Biochemist: Our target is the protein component of ribonuclease P, the tRNA-processing enzyme, from Gemmatimonadota.

Target: MTRGPELERVRLEGKRVRSASMEARTTASLLAFARVGFVVPRYKHSAVARNRLKRRLRELVRLYVLPTAPACDVVLRVVPSAYDRPFEALREEVQQLAARLARLHVVPPHGAPPHGAPSPPA

Starting nanobody: QLQLVESGGGLVQAGGSLRLSCTASGSKYPMGWFRQGPGKEREFVAYISDTGTTIYYADSVKGRFTISRDNAKNTLYLQMNSLKSEDTAVYYCAAFIDGPFLRVVWGKGTRVTVSS

Where does the nanobody sit?

Structural biologist: Against the target helix bearing Arg58, Arg62 and Leu63, the following loop, and the strand around Val36. Numbering is sequential along each chain. Every structure and binding outcome here is a prediction, with no measured affinity behind it.

Biochemist: Round one changes the nanobody's threonine 54 to isoleucine, phenylalanine 96 to tryptophan and leucine 102 to tyrosine. What do the originals touch on the target?

Structural biologist: Thr54 grazes Glu59, and Phe96 rests on Arg62 and Leu66. Leu102 makes a backbone hydrogen bond with Val36 and nestles among Phe38, Arg58, Val61, Arg62 and Leu66. Computed binding goes down sharply. The nanobody shifts, and although Trp96 hydrogen-bonds to Arg62's backbone, Tyr102 loses Val61 and Leu66, suggesting crowding. The start remains our template, the best design so far.

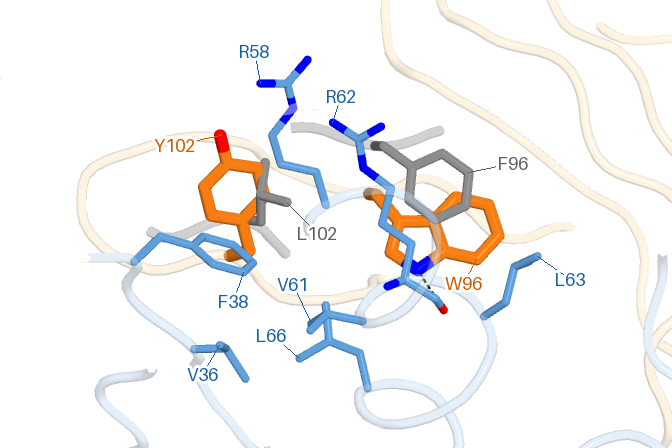
Leucine 102 to tyrosine and phenylalanine 96 to tryptophan, old side chains gray and new orange, with target residues including Arg62 and Leu66 blue. Only one of the repeated predictions is pictured each time, with dashes for its possible hydrogen bonds; some don't hold up in repeat predictions, and the text doesn't count them.

Biochemist: What about phenylalanine 96 to lysine, with arginine 103 to valine?

Structural biologist: Arg103 leans on target Phe33. The predicted effect is strongly negative, with no reliable placement of the nanobody. Lysine may be unwelcome beside the target's positive Arg62.

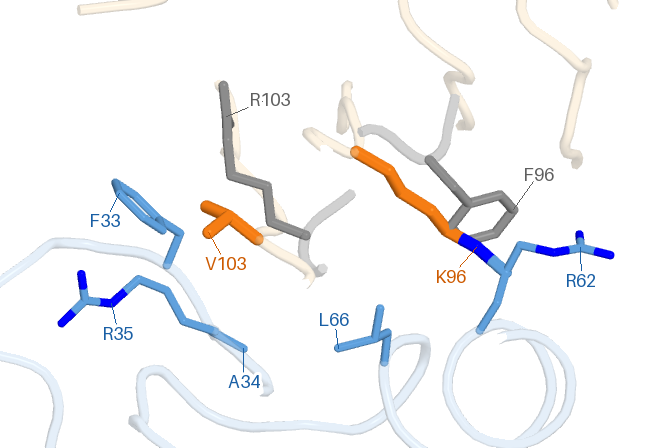
Phenylalanine 96 to lysine and arginine 103 to valine, near target Phe33 and Arg62.

Biochemist: And tyrosine 47 to arginine, with tyrosine 56 to leucine?

Structural biologist: Both tyrosines touch target Leu63; Tyr47 hydrogen-bonds to Arg62, and Tyr56 to Glu59. The pair is predicted to be neutral, so the template stays. Arg47 forms a salt bridge with Glu59, perhaps offsetting the lost hydrogen bonds.

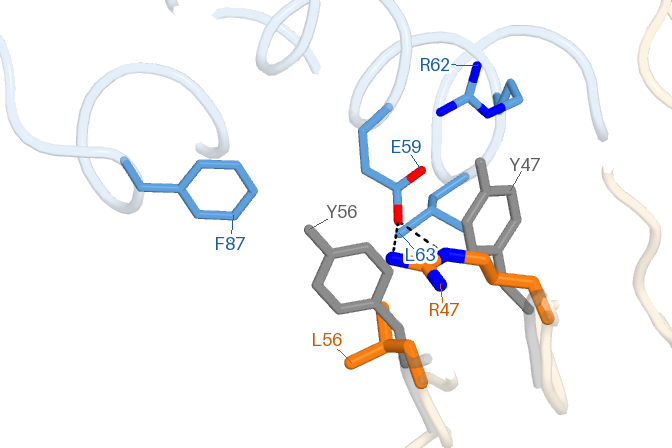
Tyrosine 47 to arginine and tyrosine 56 to leucine, near target Glu59 and Leu63.

Biochemist: Proline 100 to valine, with arginine 103 to tyrosine?

Structural biologist: Pro100 only brushes the target's Met1 and strand. Computed binding goes down. Yet Val100 reaches Thr2, Arg3 and Leu7, and Tyr103 touches Phe33 and Arg35, so the contacts don't explain it.

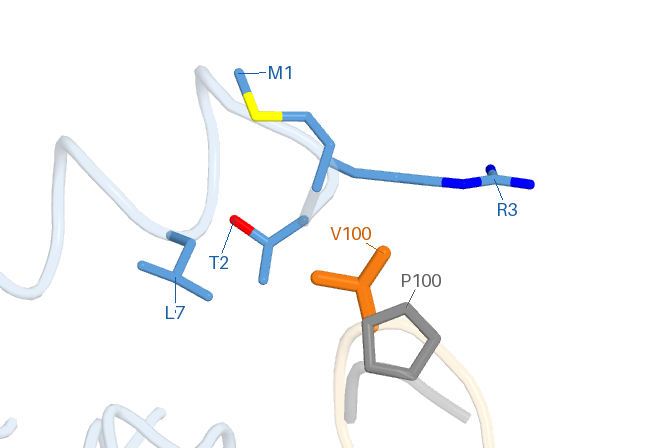
Proline 100 to valine, near target Thr2, Arg3 and Leu7.

Biochemist: Round five combines phenylalanine 96 to isoleucine, aspartate 98 to isoleucine and leucine 102 to proline.

Structural biologist: Asp98 forms salt bridges with target Arg58 and Arg62. These mutations are predicted to be highly deleterious, leaving no dependable complex. Isoleucine lacks the charge, and proline cannot donate a backbone hydrogen bond; either could matter.

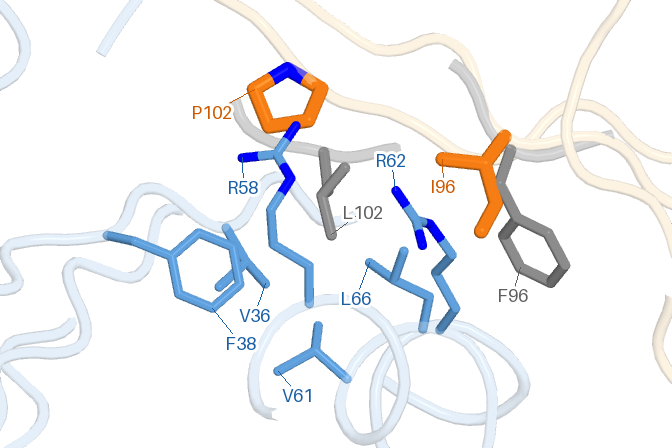
Leucine 102 to proline and phenylalanine 96 to isoleucine, overlaid on the template's pose near target Val36 and Arg62.

Biochemist: Tyrosine 56 to aspartate, with aspartate 98 to tyrosine?

Structural biologist: The originals engage the target's Glu59 and those arginines, respectively. Computed binding goes down steeply. Tyr98 hydrogen-bonds to Arg62, but the salt bridges vanish, and Asp56 probably repels nearby Glu59.

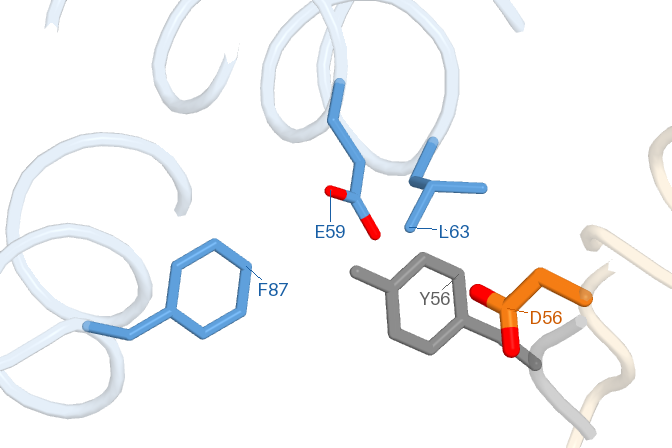
Tyrosine 56 to aspartate, near target Glu59, Leu63 and Phe87.

Biochemist: How about glycine 99 to arginine and phenylalanine 101 to tryptophan?

Structural biologist: Gly99 skims target Arg58, while Phe101 lies along Arg35, Val36 and Gly37. The predicted effect is very negative, and no clear binding mode emerges. Arginine beside Arg58 could be repelled, though neither mutation is isolated.

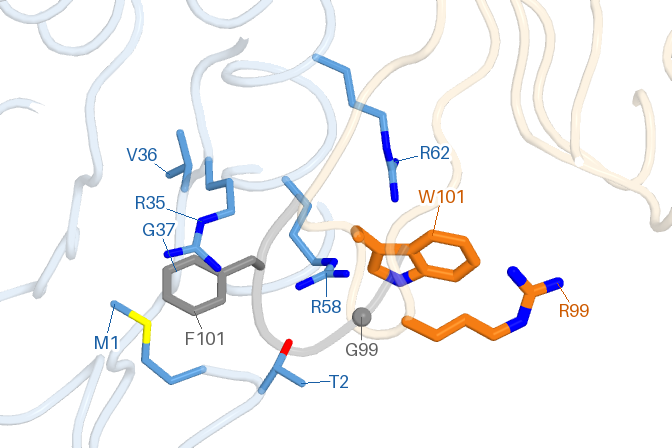
Phenylalanine 101 to tryptophan and glycine 99 to arginine, overlaid on the template's pose near target Arg35 and Arg58.

Biochemist: Tyrosine 56 to glutamate, phenylalanine 101 to isoleucine and leucine 102 to aspartate?

Structural biologist: Those residues span the target's helix and strand. Computed binding goes far down, with the placement uncertain. Carboxylates probably suit neither Glu59's neighborhood nor the greasy patch around Phe38.

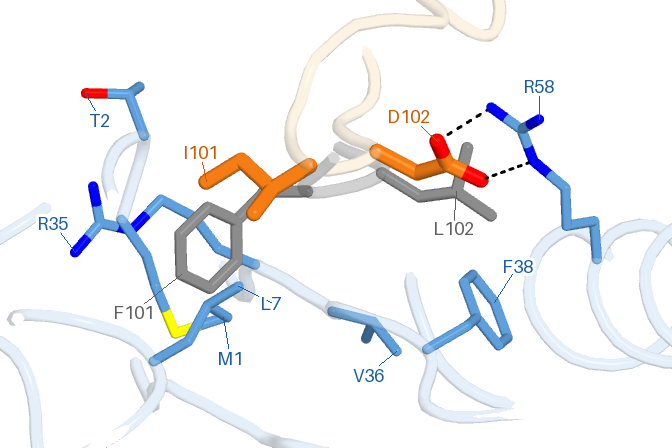
Leucine 102 to aspartate and phenylalanine 101 to isoleucine, near target Val36 and Phe38.

Biochemist: Phenylalanine 96 to glycine, with phenylalanine 101 to glutamate?

Structural biologist: One ring covers target Arg62 and Leu66, the other the strand. Replacing them is predicted to be severely deleterious. No trustworthy arrangement results, plausibly because so much nonpolar surface disappears.

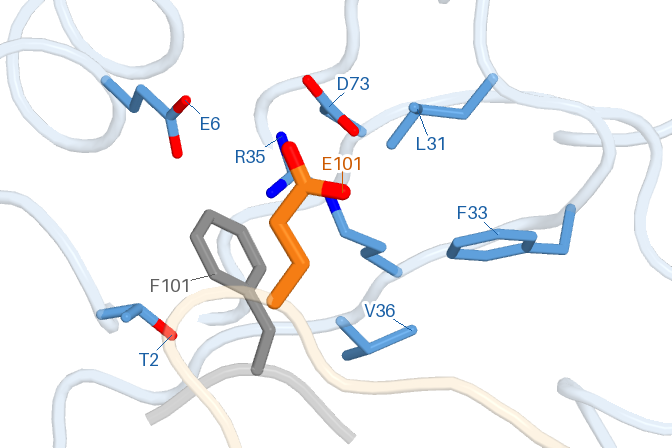
Phenylalanine 101 to glutamate, overlaid on the template's pose near target Glu6 and Arg35.

Biochemist: Round ten brings phenylalanine 96 to isoleucine, phenylalanine 101 to tyrosine and leucine 102 to histidine.

Structural biologist: All three originals press nonpolar side chains against the target. The predicted effect is heavily negative. The geometry is unresolved, but histidine may be too polar for leucine's place.

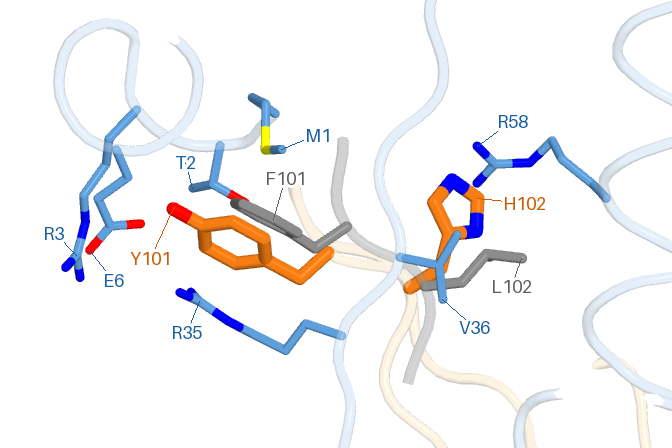
Leucine 102 to histidine and phenylalanine 101 to tyrosine, overlaid on the template's pose near target Arg35 and Val36.

Biochemist: Phenylalanine 96 to glutamine and phenylalanine 101 to glutamine?

Structural biologist: That again replaces the rings on helix and strand. Computed binding goes down greatly, without a convincing complex. Polar amides presumably substitute poorly for aromatic packing.

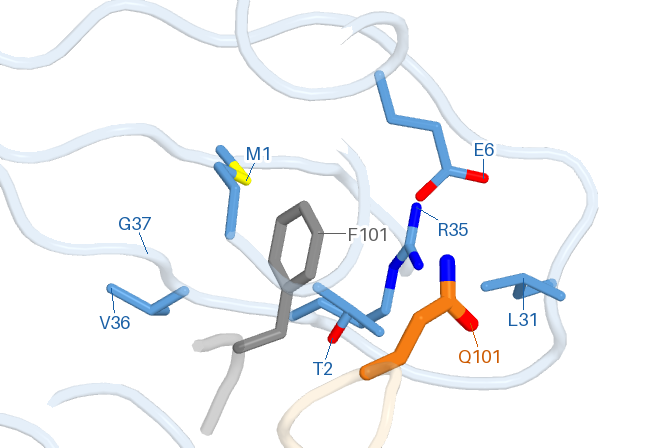
Phenylalanine 101 to glutamine, overlaid on the template's pose near target Arg35 and Gly37.

Biochemist: Proline 30 to glutamine, aspartate 98 to tryptophan and phenylalanine 101 to valine?

Structural biologist: Pro30, like Asp98, contacts target Arg62. The set is predicted to be strongly deleterious. New contacts can't be assigned, though losing the salt bridges and a ring likely contributes.

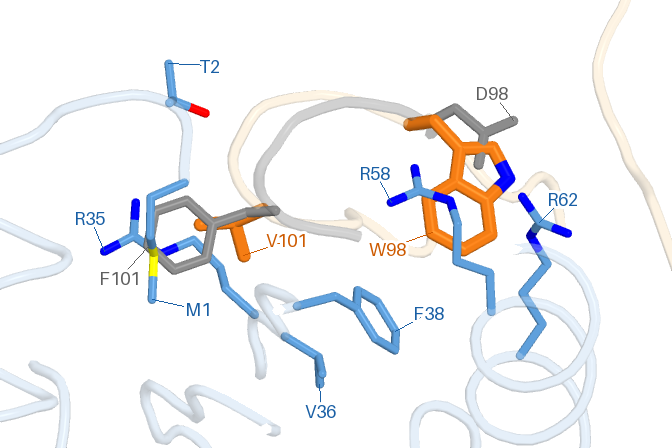
Phenylalanine 101 to valine and aspartate 98 to tryptophan, overlaid on the template's pose near target Val36 and Arg58.

Biochemist: Phenylalanine 96 to leucine, aspartate 98 to glutamate and leucine 102 to alanine?

Structural biologist: All three originals meet target Arg62. Computed binding goes down markedly, and the nanobody finds no definite position. The charge survives, so reduced packing or glutamate's extra length may be responsible.

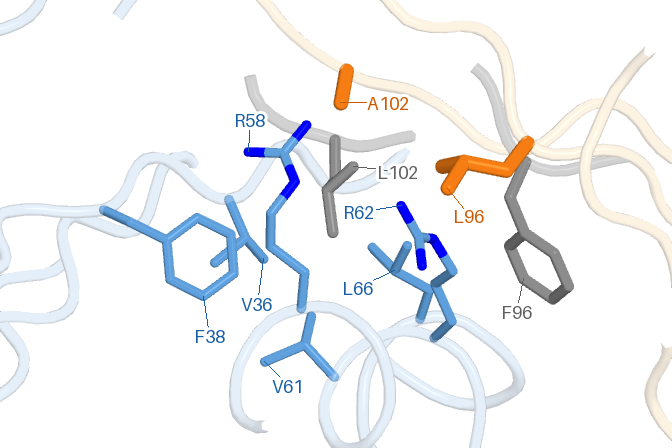
Leucine 102 to alanine and phenylalanine 96 to leucine, overlaid on the template's pose near target Phe38 and Arg62.

Biochemist: Proline 100 to isoleucine, phenylalanine 101 to tryptophan and valine 104 to isoleucine?

Structural biologist: Val104 touches target Leu66; the others lie by the strand. The predicted effect is positive, making this the template. Trp101 keeps the strand contacts and adds Glu6, Leu7, Asp73 and Val75, while Ile100 meets Leu7 and Ile104 adds Pro67. Broader packing probably helps, though no single mutation can take the credit.

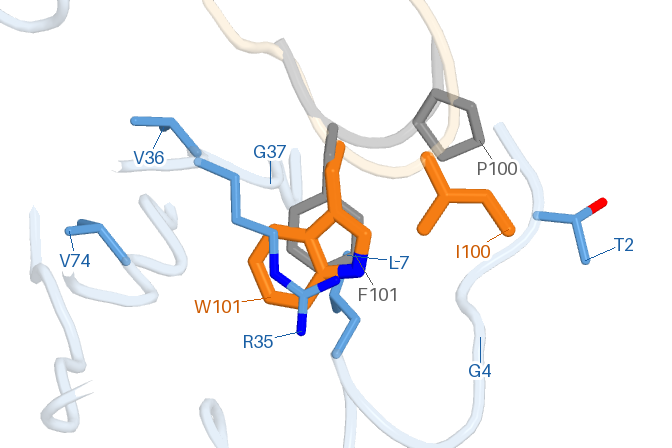
Phenylalanine 101 to tryptophan and proline 100 to isoleucine, near target Leu7 and Arg35.

Biochemist: From that template, isoleucine 100 to proline, tryptophan 101 to phenylalanine and arginine 103 to tyrosine?

Structural biologist: Ile100 and Trp101 share target Leu7, and Arg103 now touches Phe33 and Arg35. Computed binding goes down sharply. Neither Pro100 nor Phe101 reaches Leu7, and Tyr103 keeps only Phe33, consistent with the broader packing mattering.

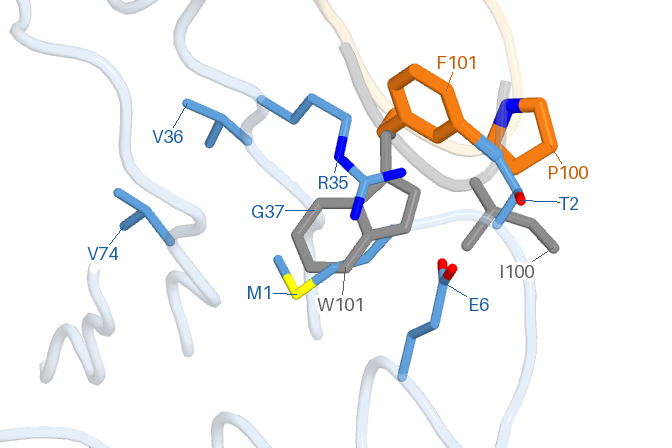
Tryptophan 101 to phenylalanine and isoleucine 100 to proline, near target Thr2 and Arg35.

Biochemist: Aspartate 98 to glutamate, tryptophan 101 to phenylalanine and arginine 103 to tyrosine?

Structural biologist: The originals hold the target's helix arginines, strand and Phe33. This is predicted to be highly deleterious. Glu98 keeps the salt bridges, but the nanobody shifts, Phe101 misses Asp73 and Val75, and Phe96 loses Leu66. Matching charge alone seems insufficient.

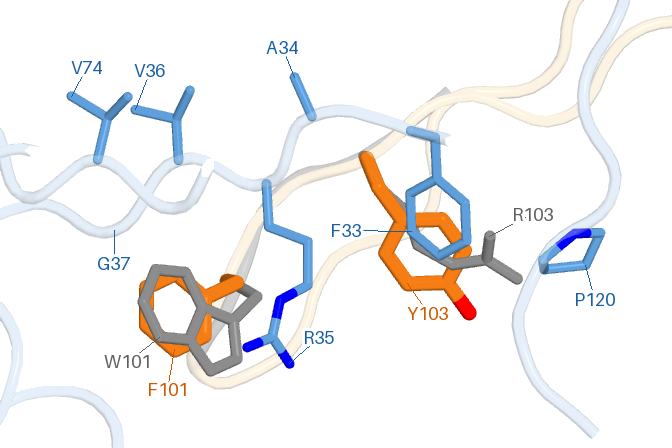
Tryptophan 101 to phenylalanine and arginine 103 to tyrosine, near target Phe33 and Arg35.

Biochemist: Leucine 102 to methionine, with isoleucine 104 to alanine?

Structural biologist: Leu102 sits between the target's strand and helix, and Ile104 on Leu66 and Pro67. Computed binding goes up substantially, giving a new template. Met102 keeps the Val36 backbone bond and most packing, though not Val61; Ala104 touches only Leu66. Elsewhere, nanobody Phe34, Phe44 and Tyr47 gain target Leu63, Tyr64 and Glu59, respectively. A flexible chain with a smaller neighbor may let the nanobody settle closer.

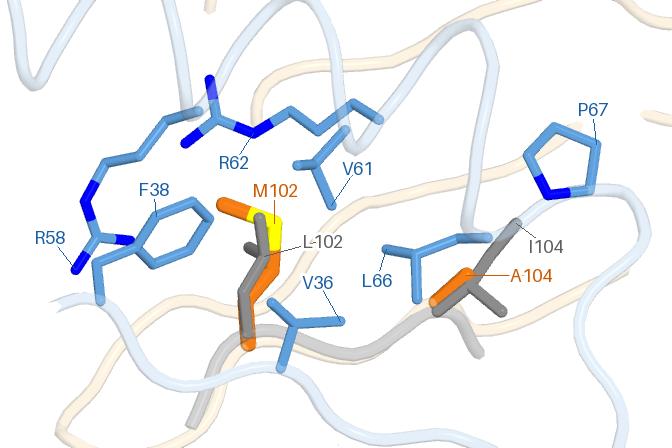
Leucine 102 to methionine and isoleucine 104 to alanine, near target Phe38, Leu66 and Pro67.

Biochemist: Which design comes out best?

Structural biologist: That one, carrying Ile100, Trp101, Met102 and Ala104. Its computed binding is far above the start's, with a confidently modelled interface.

Its sequence: QLQLVESGGGLVQAGGSLRLSCTASGSKYPMGWFRQGPGKEREFVAYISDTGTTIYYADSVKGRFTISRDNAKNTLYLQMNSLKSEDTAVYYCAAFIDGIWMRAVWGKGTRVTVSS

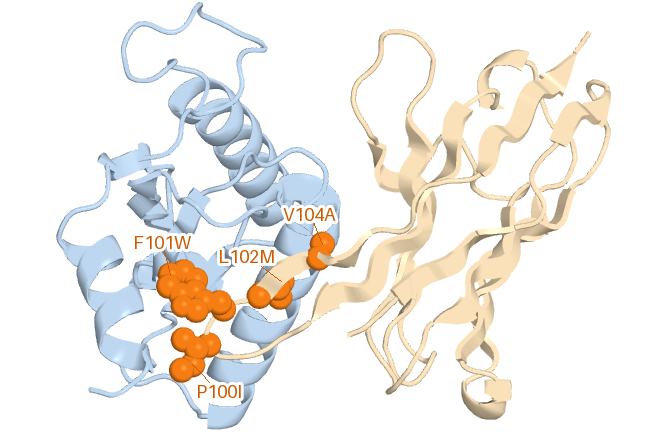
The whole final complex, target pale blue and nanobody pale orange, with side chains differing from the start as orange spheres.

Biochemist: So what does this target want?

Structural biologist: The predictions favor a binder with Asp98 pairing with target Arg58 and Arg62, Phe96 over Arg62 and Leu66, and a broad tryptophan at 101 along the strand, beside a nonpolar 100. At 102 they favor a flexible, nonpolar side chain with its backbone bonded to target Val36, together with a small residue at 104. Positions 47 and 56 show some tolerance.

They disfavor combinations that replace Phe96, Asp98 or Arg103, put polar residues, rings or alanine at 102, or bring like charges near target Arg58, Glu59 or Arg62. Since the mutations come in groups, each individual preference remains an inference.